# Side-chain swaps in a minibinder against CorA

The target is the magnesium and cobalt transport protein CorA from Odoribacteraceae, possibly just one domain of it.

Target sequence: MYEKNDKRRVYWLIDLYLAGKIDDKTFCDEFYYSYGLEMDGSTLTKLEREVFDVLDIVTGRFSFVEEEDPEIRKAFFDKKDLCYTIIEAKRSFEKQKNLMTDPYSY

Starting binder sequence: SRKEMKKSLLRAVRAGKKALLPALFYFAKEAREKGSEKAKRMAKLVMKGLDVLDEIHDALKEYFE

Modelled complex:
């Protein structure tokens, strides 16, 4: 739908993931193709930069592996971490939208 | 081209991170199941490598910005 360099593609991916339309691996890969590879950071607000940077960290170290050693476990993120981060990203954008009423904003 | 070089380098760094996570899990398992201090040292080195790759990724994005 959106080009990979379009920041709206990240909002679309978040909605697809939360709706169960794409799985964890697909979200991580497709987010990286946009934010990591194609997107120009100059088009992002401060909040978008901060939120996308957190998503980039979590998706970049995402794994299904269970690890018991806390020293090693801190090197990667699991499904709970990914879900939490995506939900918090959505909430952050909704909170800002409510504070800055703009009829053309999504 | 500059844009193509940026993508090539970022893809290489991402590929490195994707390879290092399974290596981390392999050495972590060896350290746990066999009590191997060599494997524990290797796991810690791989963790440092992941951190370095993150730094390189960020630096590359800034350089080509």
């Amino acid at each position: 739908m959106y080009e990979k360099n379009d920041k709206r593609r990240v909002y679309w991916l978040i909605d697809l993931y939360l709706a169960g339309k794409i799985d964890d691996k697909t979200f991580c890969d497709e987010f990286y193709y946009s934010y990591g590879l194609e997107m120009d950071g100059s088009t992002l607000t401060k909040l978008e930069r901060e939120v996308f940077d957190v998503l980039d960290i979590v998706t970049g170290r995402f794994s299904f592996v269970e690890e018991e050693d806390p020293e090693i476990r801190k090197a990667f993120f699991d499904k709970k971490d990914l879900c939490y981060t995506i939900i918090e990203a959505k909430r952050s954008f909704e909170k800002q939208k409510n504070l800055m009423t703009d009829p053309y904003s999504y | 081209s500059r844009k193509e070089m940026k993508k090539s380098l970022l893809r290489a760094v991402r590929a490195g991170k994707k390879a290092l996570l399974p290596a981390l899990f392999y050495f972590a398992k060896e350290a746990r199941e066999k009590g191997s201090e060599k494997a524990k040292r290797m796991a810690k080195l791989v963790m440092k490598g992941l951190d370095v790759l993150d730094e390189i990724h960020d630096a590359l994005k800034e350089y080509f910005e």

Every structure and effect on binding described here is a computed prediction, presumably a reasonable guess but never a measurement.

Candidate 1. The swap M47->F is in the binder's second helix, where methionine rests against the target's E71, I72 and A75. Modeling suggests that the binder loses affinity with this change. The variant cannot be placed on the target with confidence, so its contacts are unknown. A rigid ring may fit poorly where a flexible methionine can mold itself to the surface. The starting design remains the baseline, the best design so far.

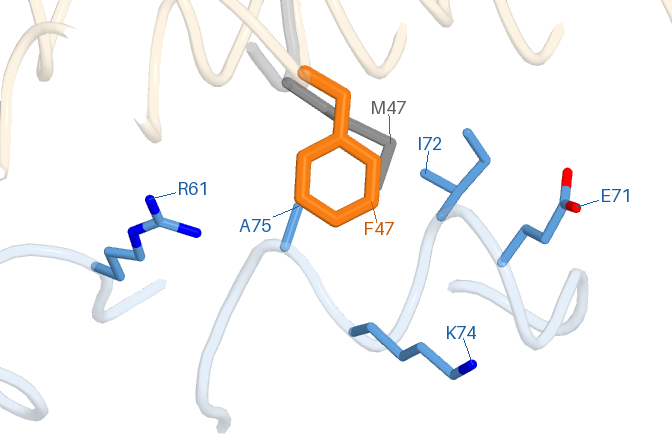
M47->F near target E71, I72 and A75, with the old side chain gray, the new one orange and target residues blue. Each close-up shows one of several predicted models, with close polar atoms joined by dashes; the text goes by what most predictions agree on, which may be fewer bonds.

Candidate 2. R14, in the binder's first helix, lies against target Y32. Given R14->E, the variant is expected to fall short of the baseline in binding, and the swap is dropped. No reliable pose emerges. Glutamate is shorter than arginine and opposite in charge, so it plausibly covers the tyrosine less well while repelling the target's nearby D29.

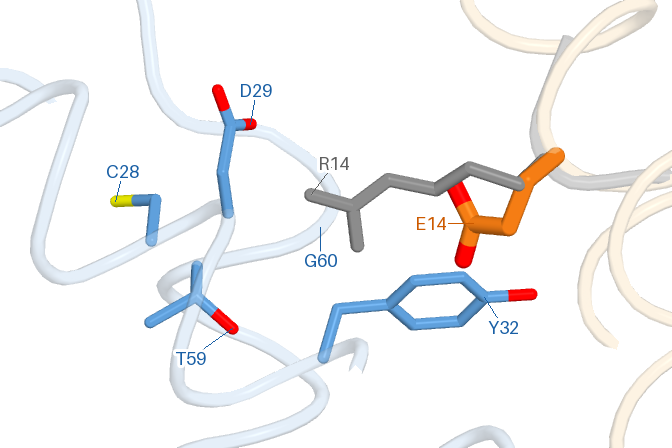
R14->E laid onto the baseline's pose, near target D29 and Y32.

Candidate 3. D51->L replaces a second-helix aspartate that forms a salt bridge with target R61. One would expect this variant to bind more weakly than the baseline, which stays. Its position on the target is uncertain. Leucine is similar to aspartate in shape but has no charge, which suggests that R61 needs an acidic partner here.

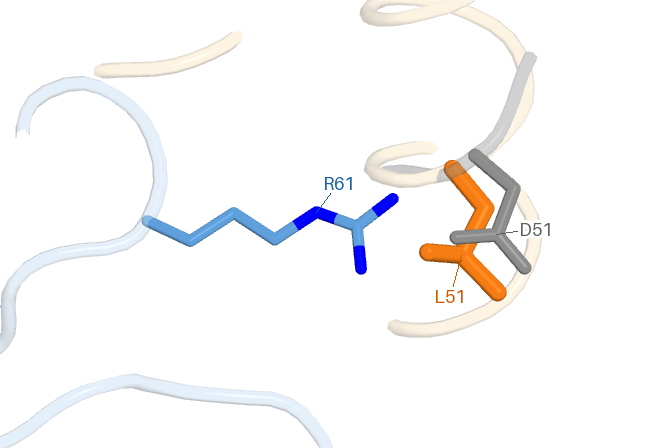
D51->L beside target R61.

Candidate 4. K38->T changes a second-helix lysine of the binder that has no lasting contact with the target. The swap is predicted to strengthen the interaction, and this variant becomes the baseline. Threonine makes no steady contact either. Elsewhere, binder K61 gains a salt bridge with target D53, while binder L10 lets go of target Y32 and L37, and binder K18 loses its bridge to target D29. These changes do not explain the gain, which may be indirect.

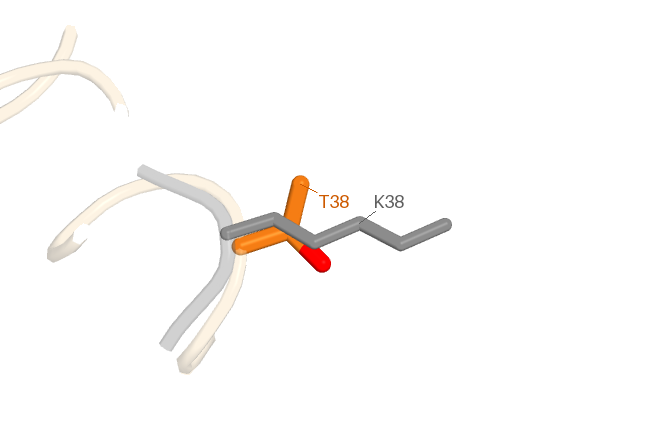
K38->T, with no target residue close enough to be drawn.

Candidate 5. R32, in the binder's first helix, forms a salt bridge with E67 in a target loop, and the swap is R32->S. The predicted verdict is a loss, so arginine stays. The model settles on no convincing arrangement of the complex. Serine is short and neutral, and probably cannot replace the reach and charge that tie this part of the helix to the loop.

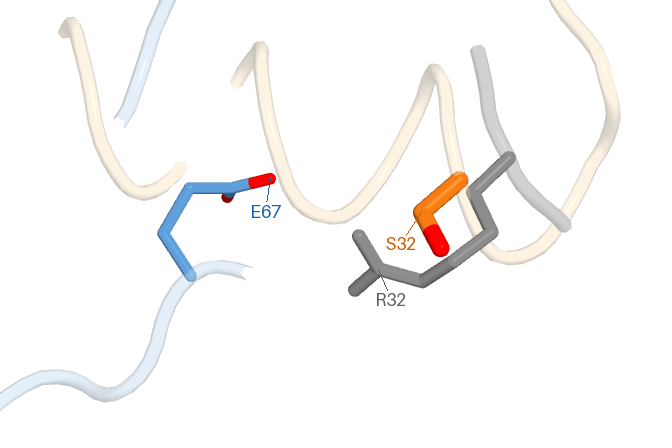
R32->S near target E67.

Candidate 6. H57->R alters a second-helix histidine that, in the current baseline, hydrogen-bonds to target D56. Modeling suggests a large gain in affinity, and the new baseline carries both T38 and R57. The arginine lies against D56 and forms a salt bridge with it. Binder K61 trades target D53 for D56 and hydrogen-bonds to the backbone of target Y35, while binder K40 pairs with target D69. Histidine is mostly uncharged at neutral pH, so a long, dependably positive side chain likely suits this acidic patch better.

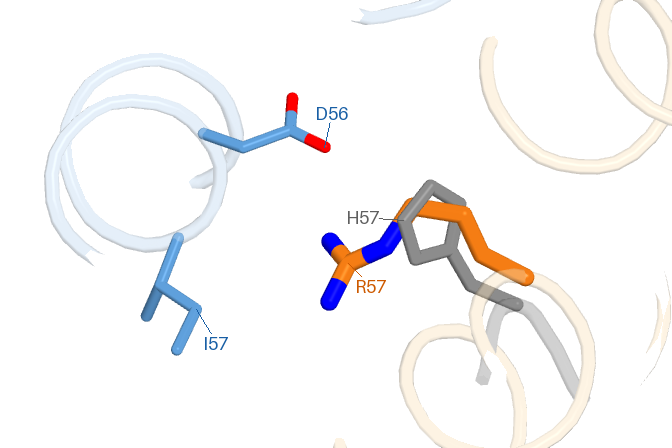
H57->R beside target D56 and I57.

Candidate 7. A28, in the binder's first helix, sits against target I72. Given A28->L, the variant is expected to fall far short of the baseline in binding, so alanine is kept. Leucine still touches I72, but binder L24 no longer does, and the salt bridges from binder K40 and K44 to target D69 and E71 disappear. The extra bulk seems to act as a wedge, holding neighboring residues off the target.

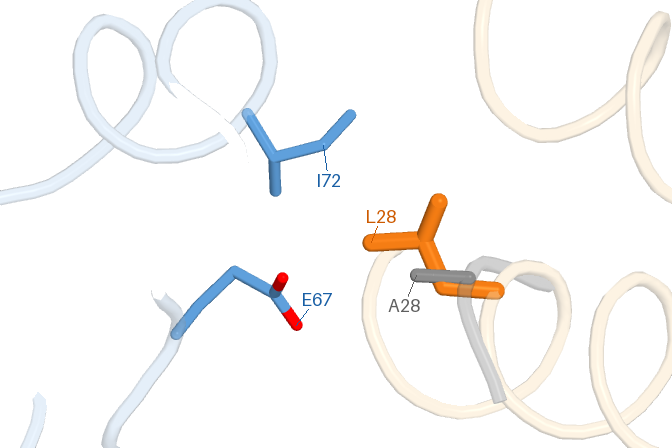
A28->L near target E67 and I72.

Candidate 8. K61->I comes near the end of the binder's second helix, where lysine hydrogen-bonds to the backbone of target Y35, rests on G36 and forms a salt bridge with D56. One would expect this variant to bind much more weakly than the baseline, and it is set aside. Isoleucine holds no steady contact, and binder K7 stops lying against target L37. The likely cause is the loss of lysine's long reach and charged tip, which serves both a backbone carbonyl and an acid.

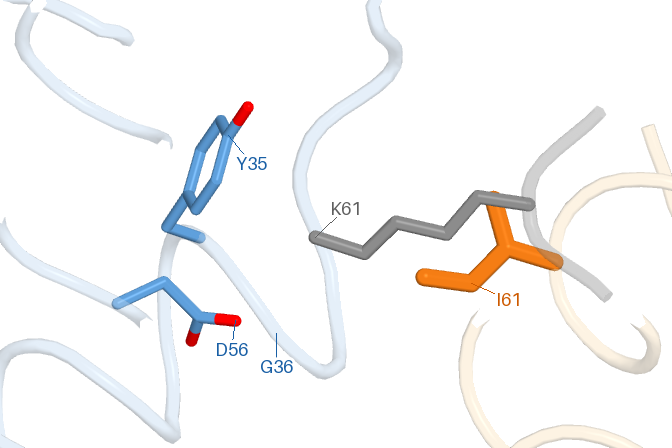
K61->I near target Y35, G36 and D56.

Candidate 9. Binder L21, in the first helix, leans on target R61, and the swap is L21->W. The prediction is that it weakens the interaction, so the baseline stands. Tryptophan keeps the contact with R61 and also reaches target F76. However, binder K17 shifts to hydrogen-bond with the backbone of target G60, close to the like charge of R61. Binder L24 leaves target I72, and binder R57 no longer lies against target D56. The large ring appears to win its added contact by unsettling the fit around it.

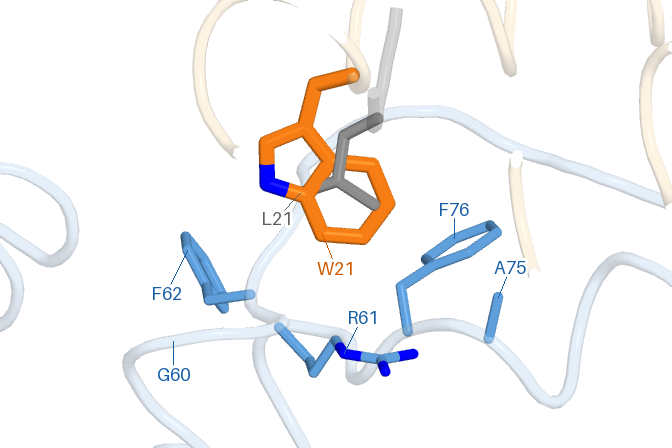
L21->W among target G60, R61, F62, A75 and F76.

Candidate 10. D54->Q changes another second-helix aspartate that pairs with target R61. The computed verdict is a large loss, and aspartate is retained. The binder shifts on the target, leaving glutamine against target I57. Binder K17, L21 and L24 find new contacts with target D56, G60 and A75, respectively, but binder K7 and R11 lose their hold on the target's L37 and E38 patch. Together with candidate 3, this suggests that the acids around R61 help fix the binder's position.

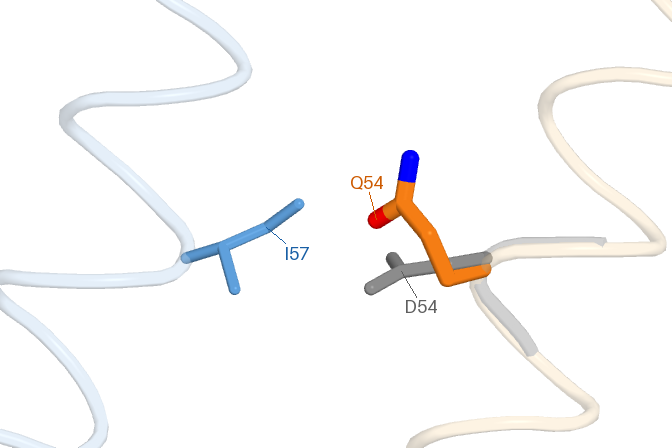
D54->Q near target I57, with the old binder laid onto the new pose.

Candidate 11. L10->I is in the binder's first helix, at a leucine that touches target L37 in the current baseline. Modeling suggests that the binder retains about the same affinity, and the baseline is unchanged. Isoleucine makes the same contact, although binder K61 loses its hydrogen bond to the backbone of target Y35. This spot seems to accept either shape of a medium-sized hydrophobic side chain.

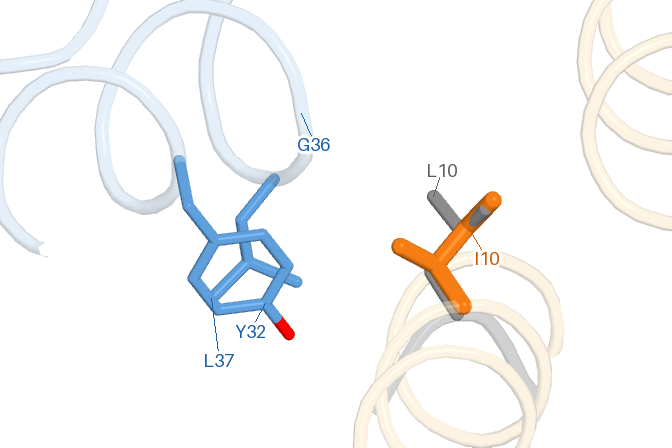
L10->I near target Y32, G36 and L37.

Candidate 12. F25, in the binder's first helix, nestles against target S63, V65 and F76. Given F25->E, the variant is expected to trail the baseline in binding by a wide margin, and it is discarded. Glutamate hydrogen-bonds to S63 and touches V65 but misses F76, which binder L24 now contacts. Binder K17 also ends up near the positive charge of target R61. A hydrogen bond probably cannot repay the cost of putting a charge where a nonpolar ring lay.

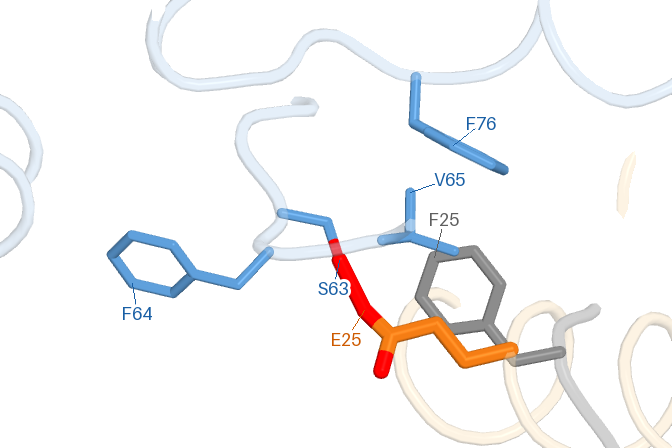
F25->E near target S63, V65 and F76.

Candidate 13. K6->V replaces a lysine early in the binder's first helix that only grazes target M39. One would expect this variant to bind more weakly than the baseline, so lysine stays. Valine has no persistent contact, and binder K40, K44 and K61 lose their salt bridges to target D69, E71 and D56. The local contact is too slight to explain this. Valine's poor fit in helices, or the lost positive charge, may contribute.

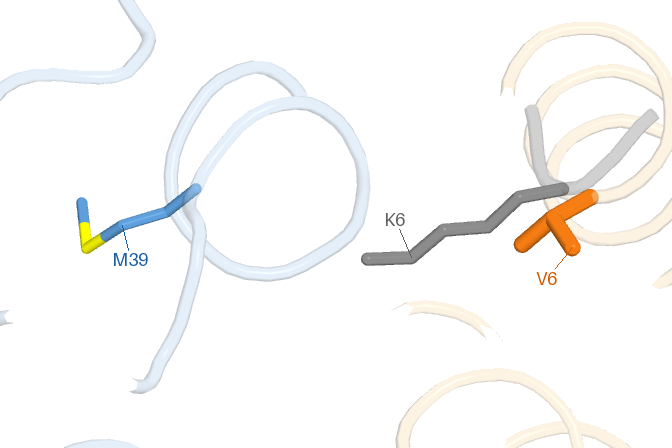
K6->V near target M39.

Candidate 14. L21->Q returns to the binder leucine that lies on target R61. This swap is predicted to weaken the interaction greatly and is not carried forward. Glutamine instead hydrogen-bonds to the backbone of target F62 and touches F76. Binder K17 shifts as it does with tryptophan, binder K18 nears the like-charged target K25, and binder A28 and K40 lose target I72 and D69. Since both a bulky and a polar replacement fare worse, leucine's moderate size and nonpolar surface probably both matter.

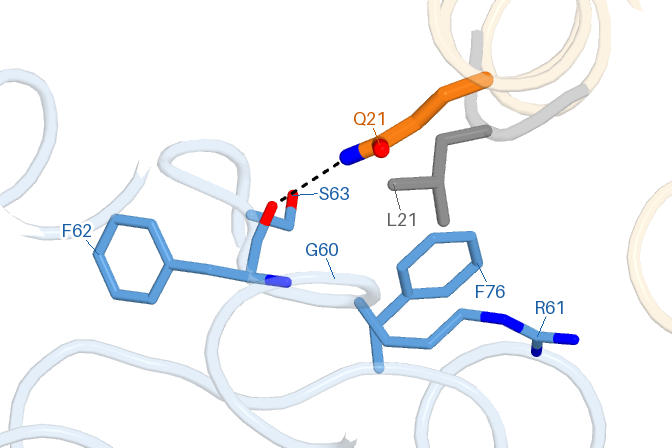
L21->Q among target G60, R61, F62, S63 and F76.

Candidate 15. L50, in the binder's second helix, makes a backbone hydrogen bond to target R61, and the swap is L50->Q. The modeled verdict is a large loss, leaving the baseline in place. Glutamine only brushes R61. Both residues have the same backbone atoms, so the effect is presumably indirect: leucine's side chain may pack in a way that holds the helix in position for that bond.

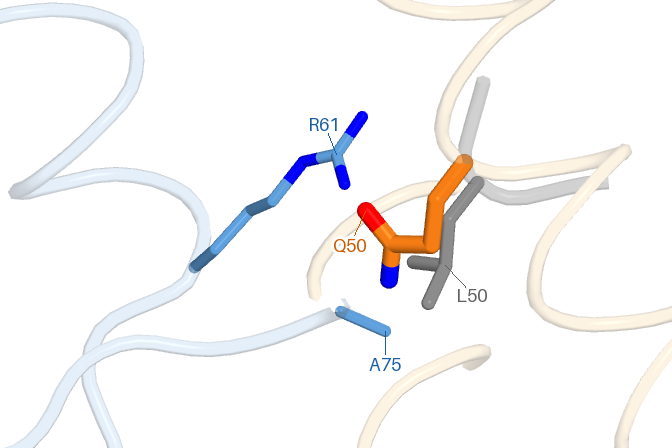
L50->Q near target R61 and A75.

Candidate 16. L24->F changes a first-helix leucine that presses on target I72. Modeling suggests a steep drop in affinity, so leucine is kept. The variant has no trustworthy pose from which to read contacts. Still, the result echoes candidates 1 and 7, in which bulkier side chains facing I72 also fare poorly, and suggests that there is little spare room here.

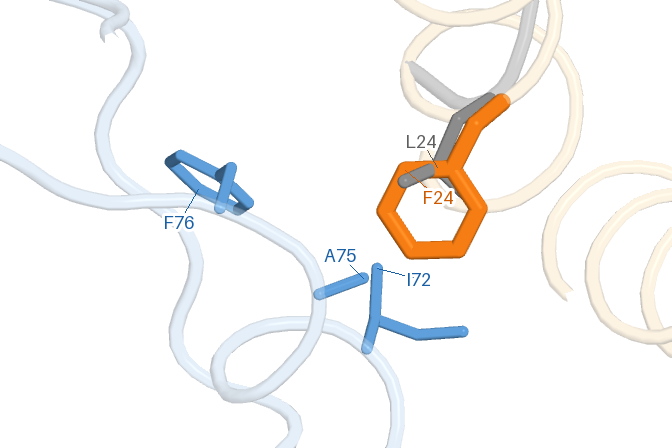
L24->F laid onto the baseline's pose, near target I72, A75 and F76.

Candidate 17. F25->Y adds a hydroxyl to the binder ring that sits against target S63, V65 and F76. The variant is expected to fall well below the baseline in binding, and it is not adopted. Tyrosine keeps only the contact with V65. Like glutamate, it loses F76, so an aromatic ring alone is apparently not enough. The site likely favors a snug, wholly nonpolar side chain.

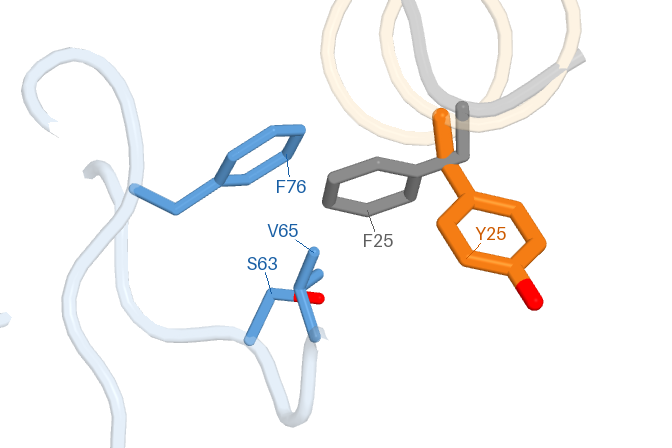
F25->Y near target S63, V65 and F76.

Candidate 18. K18->L alters a first-helix lysine that now makes only glancing contact with target D29. One would expect this variant to bind about as tightly as the baseline, which is therefore kept. Leucine forms no stable contact. The lysine's salt bridge was already lost in candidate 4, so there is probably little left to give up.

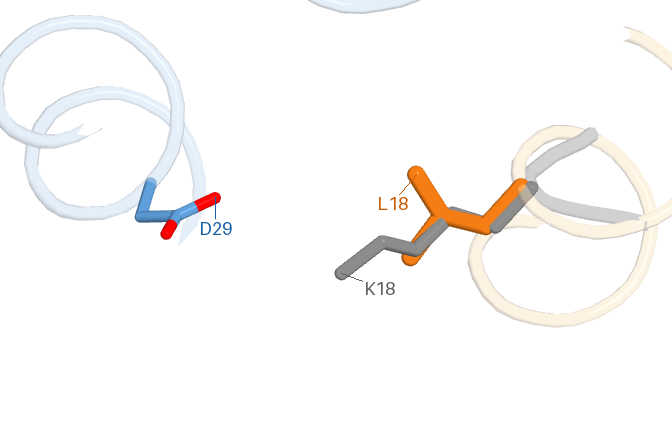
K18->L near target D29.

The best design overall is candidate 6, which carries K38->T and H57->R. Its interface is modeled with confidence, and it is predicted to bind far better than the starting design.

Final binder sequence: SRKEMKKSLLRAVRAGKKALLPALFYFAKEAREKGSETAKRMAKLVMKGLDVLDEIRDALKEYFE

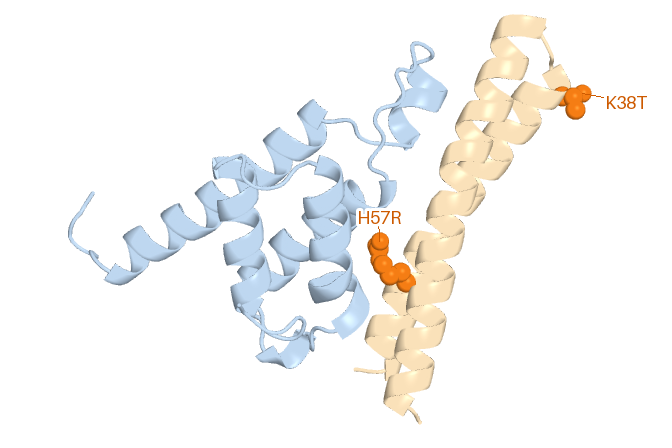
The whole final complex, with the target pale blue, the binder pale orange and the changed side chains, T38 and R57, as orange spheres.

For this target, the predictions favor a closely fitted nonpolar center. Binder L24, A28 and M47 meet target I72, F25 lies against the target's S63, V65 and F76, and L21 and L50 adjoin target R61. These positions appear to need hydrophobic side chains of their present size, with A28 staying small.

Around that center, the predictions favor matched charges. Target R61 calls for acids at binder positions 51 and 54. The target's D56, E67 and D29 call for long, positive side chains, supplied by binder R57 and K61, R32, and R14, respectively, with R14 also covering target Y32. Binder K7, K40 and K44 pair with further target acids, though none is tested directly. Binder position 10 accepts isoleucine and position 18 accepts leucine, while the predicted preferences for T38 and K6 lack a clear explanation in the contacts.

The predictions argue against adding bulk near target I72, putting polar groups at binder positions 21, 25 or 50, and removing or reversing the charges that face the target's R61, D56, E67 and D29. A swap can gain a contact of its own and still lower predicted affinity, so it is best judged across the whole interface.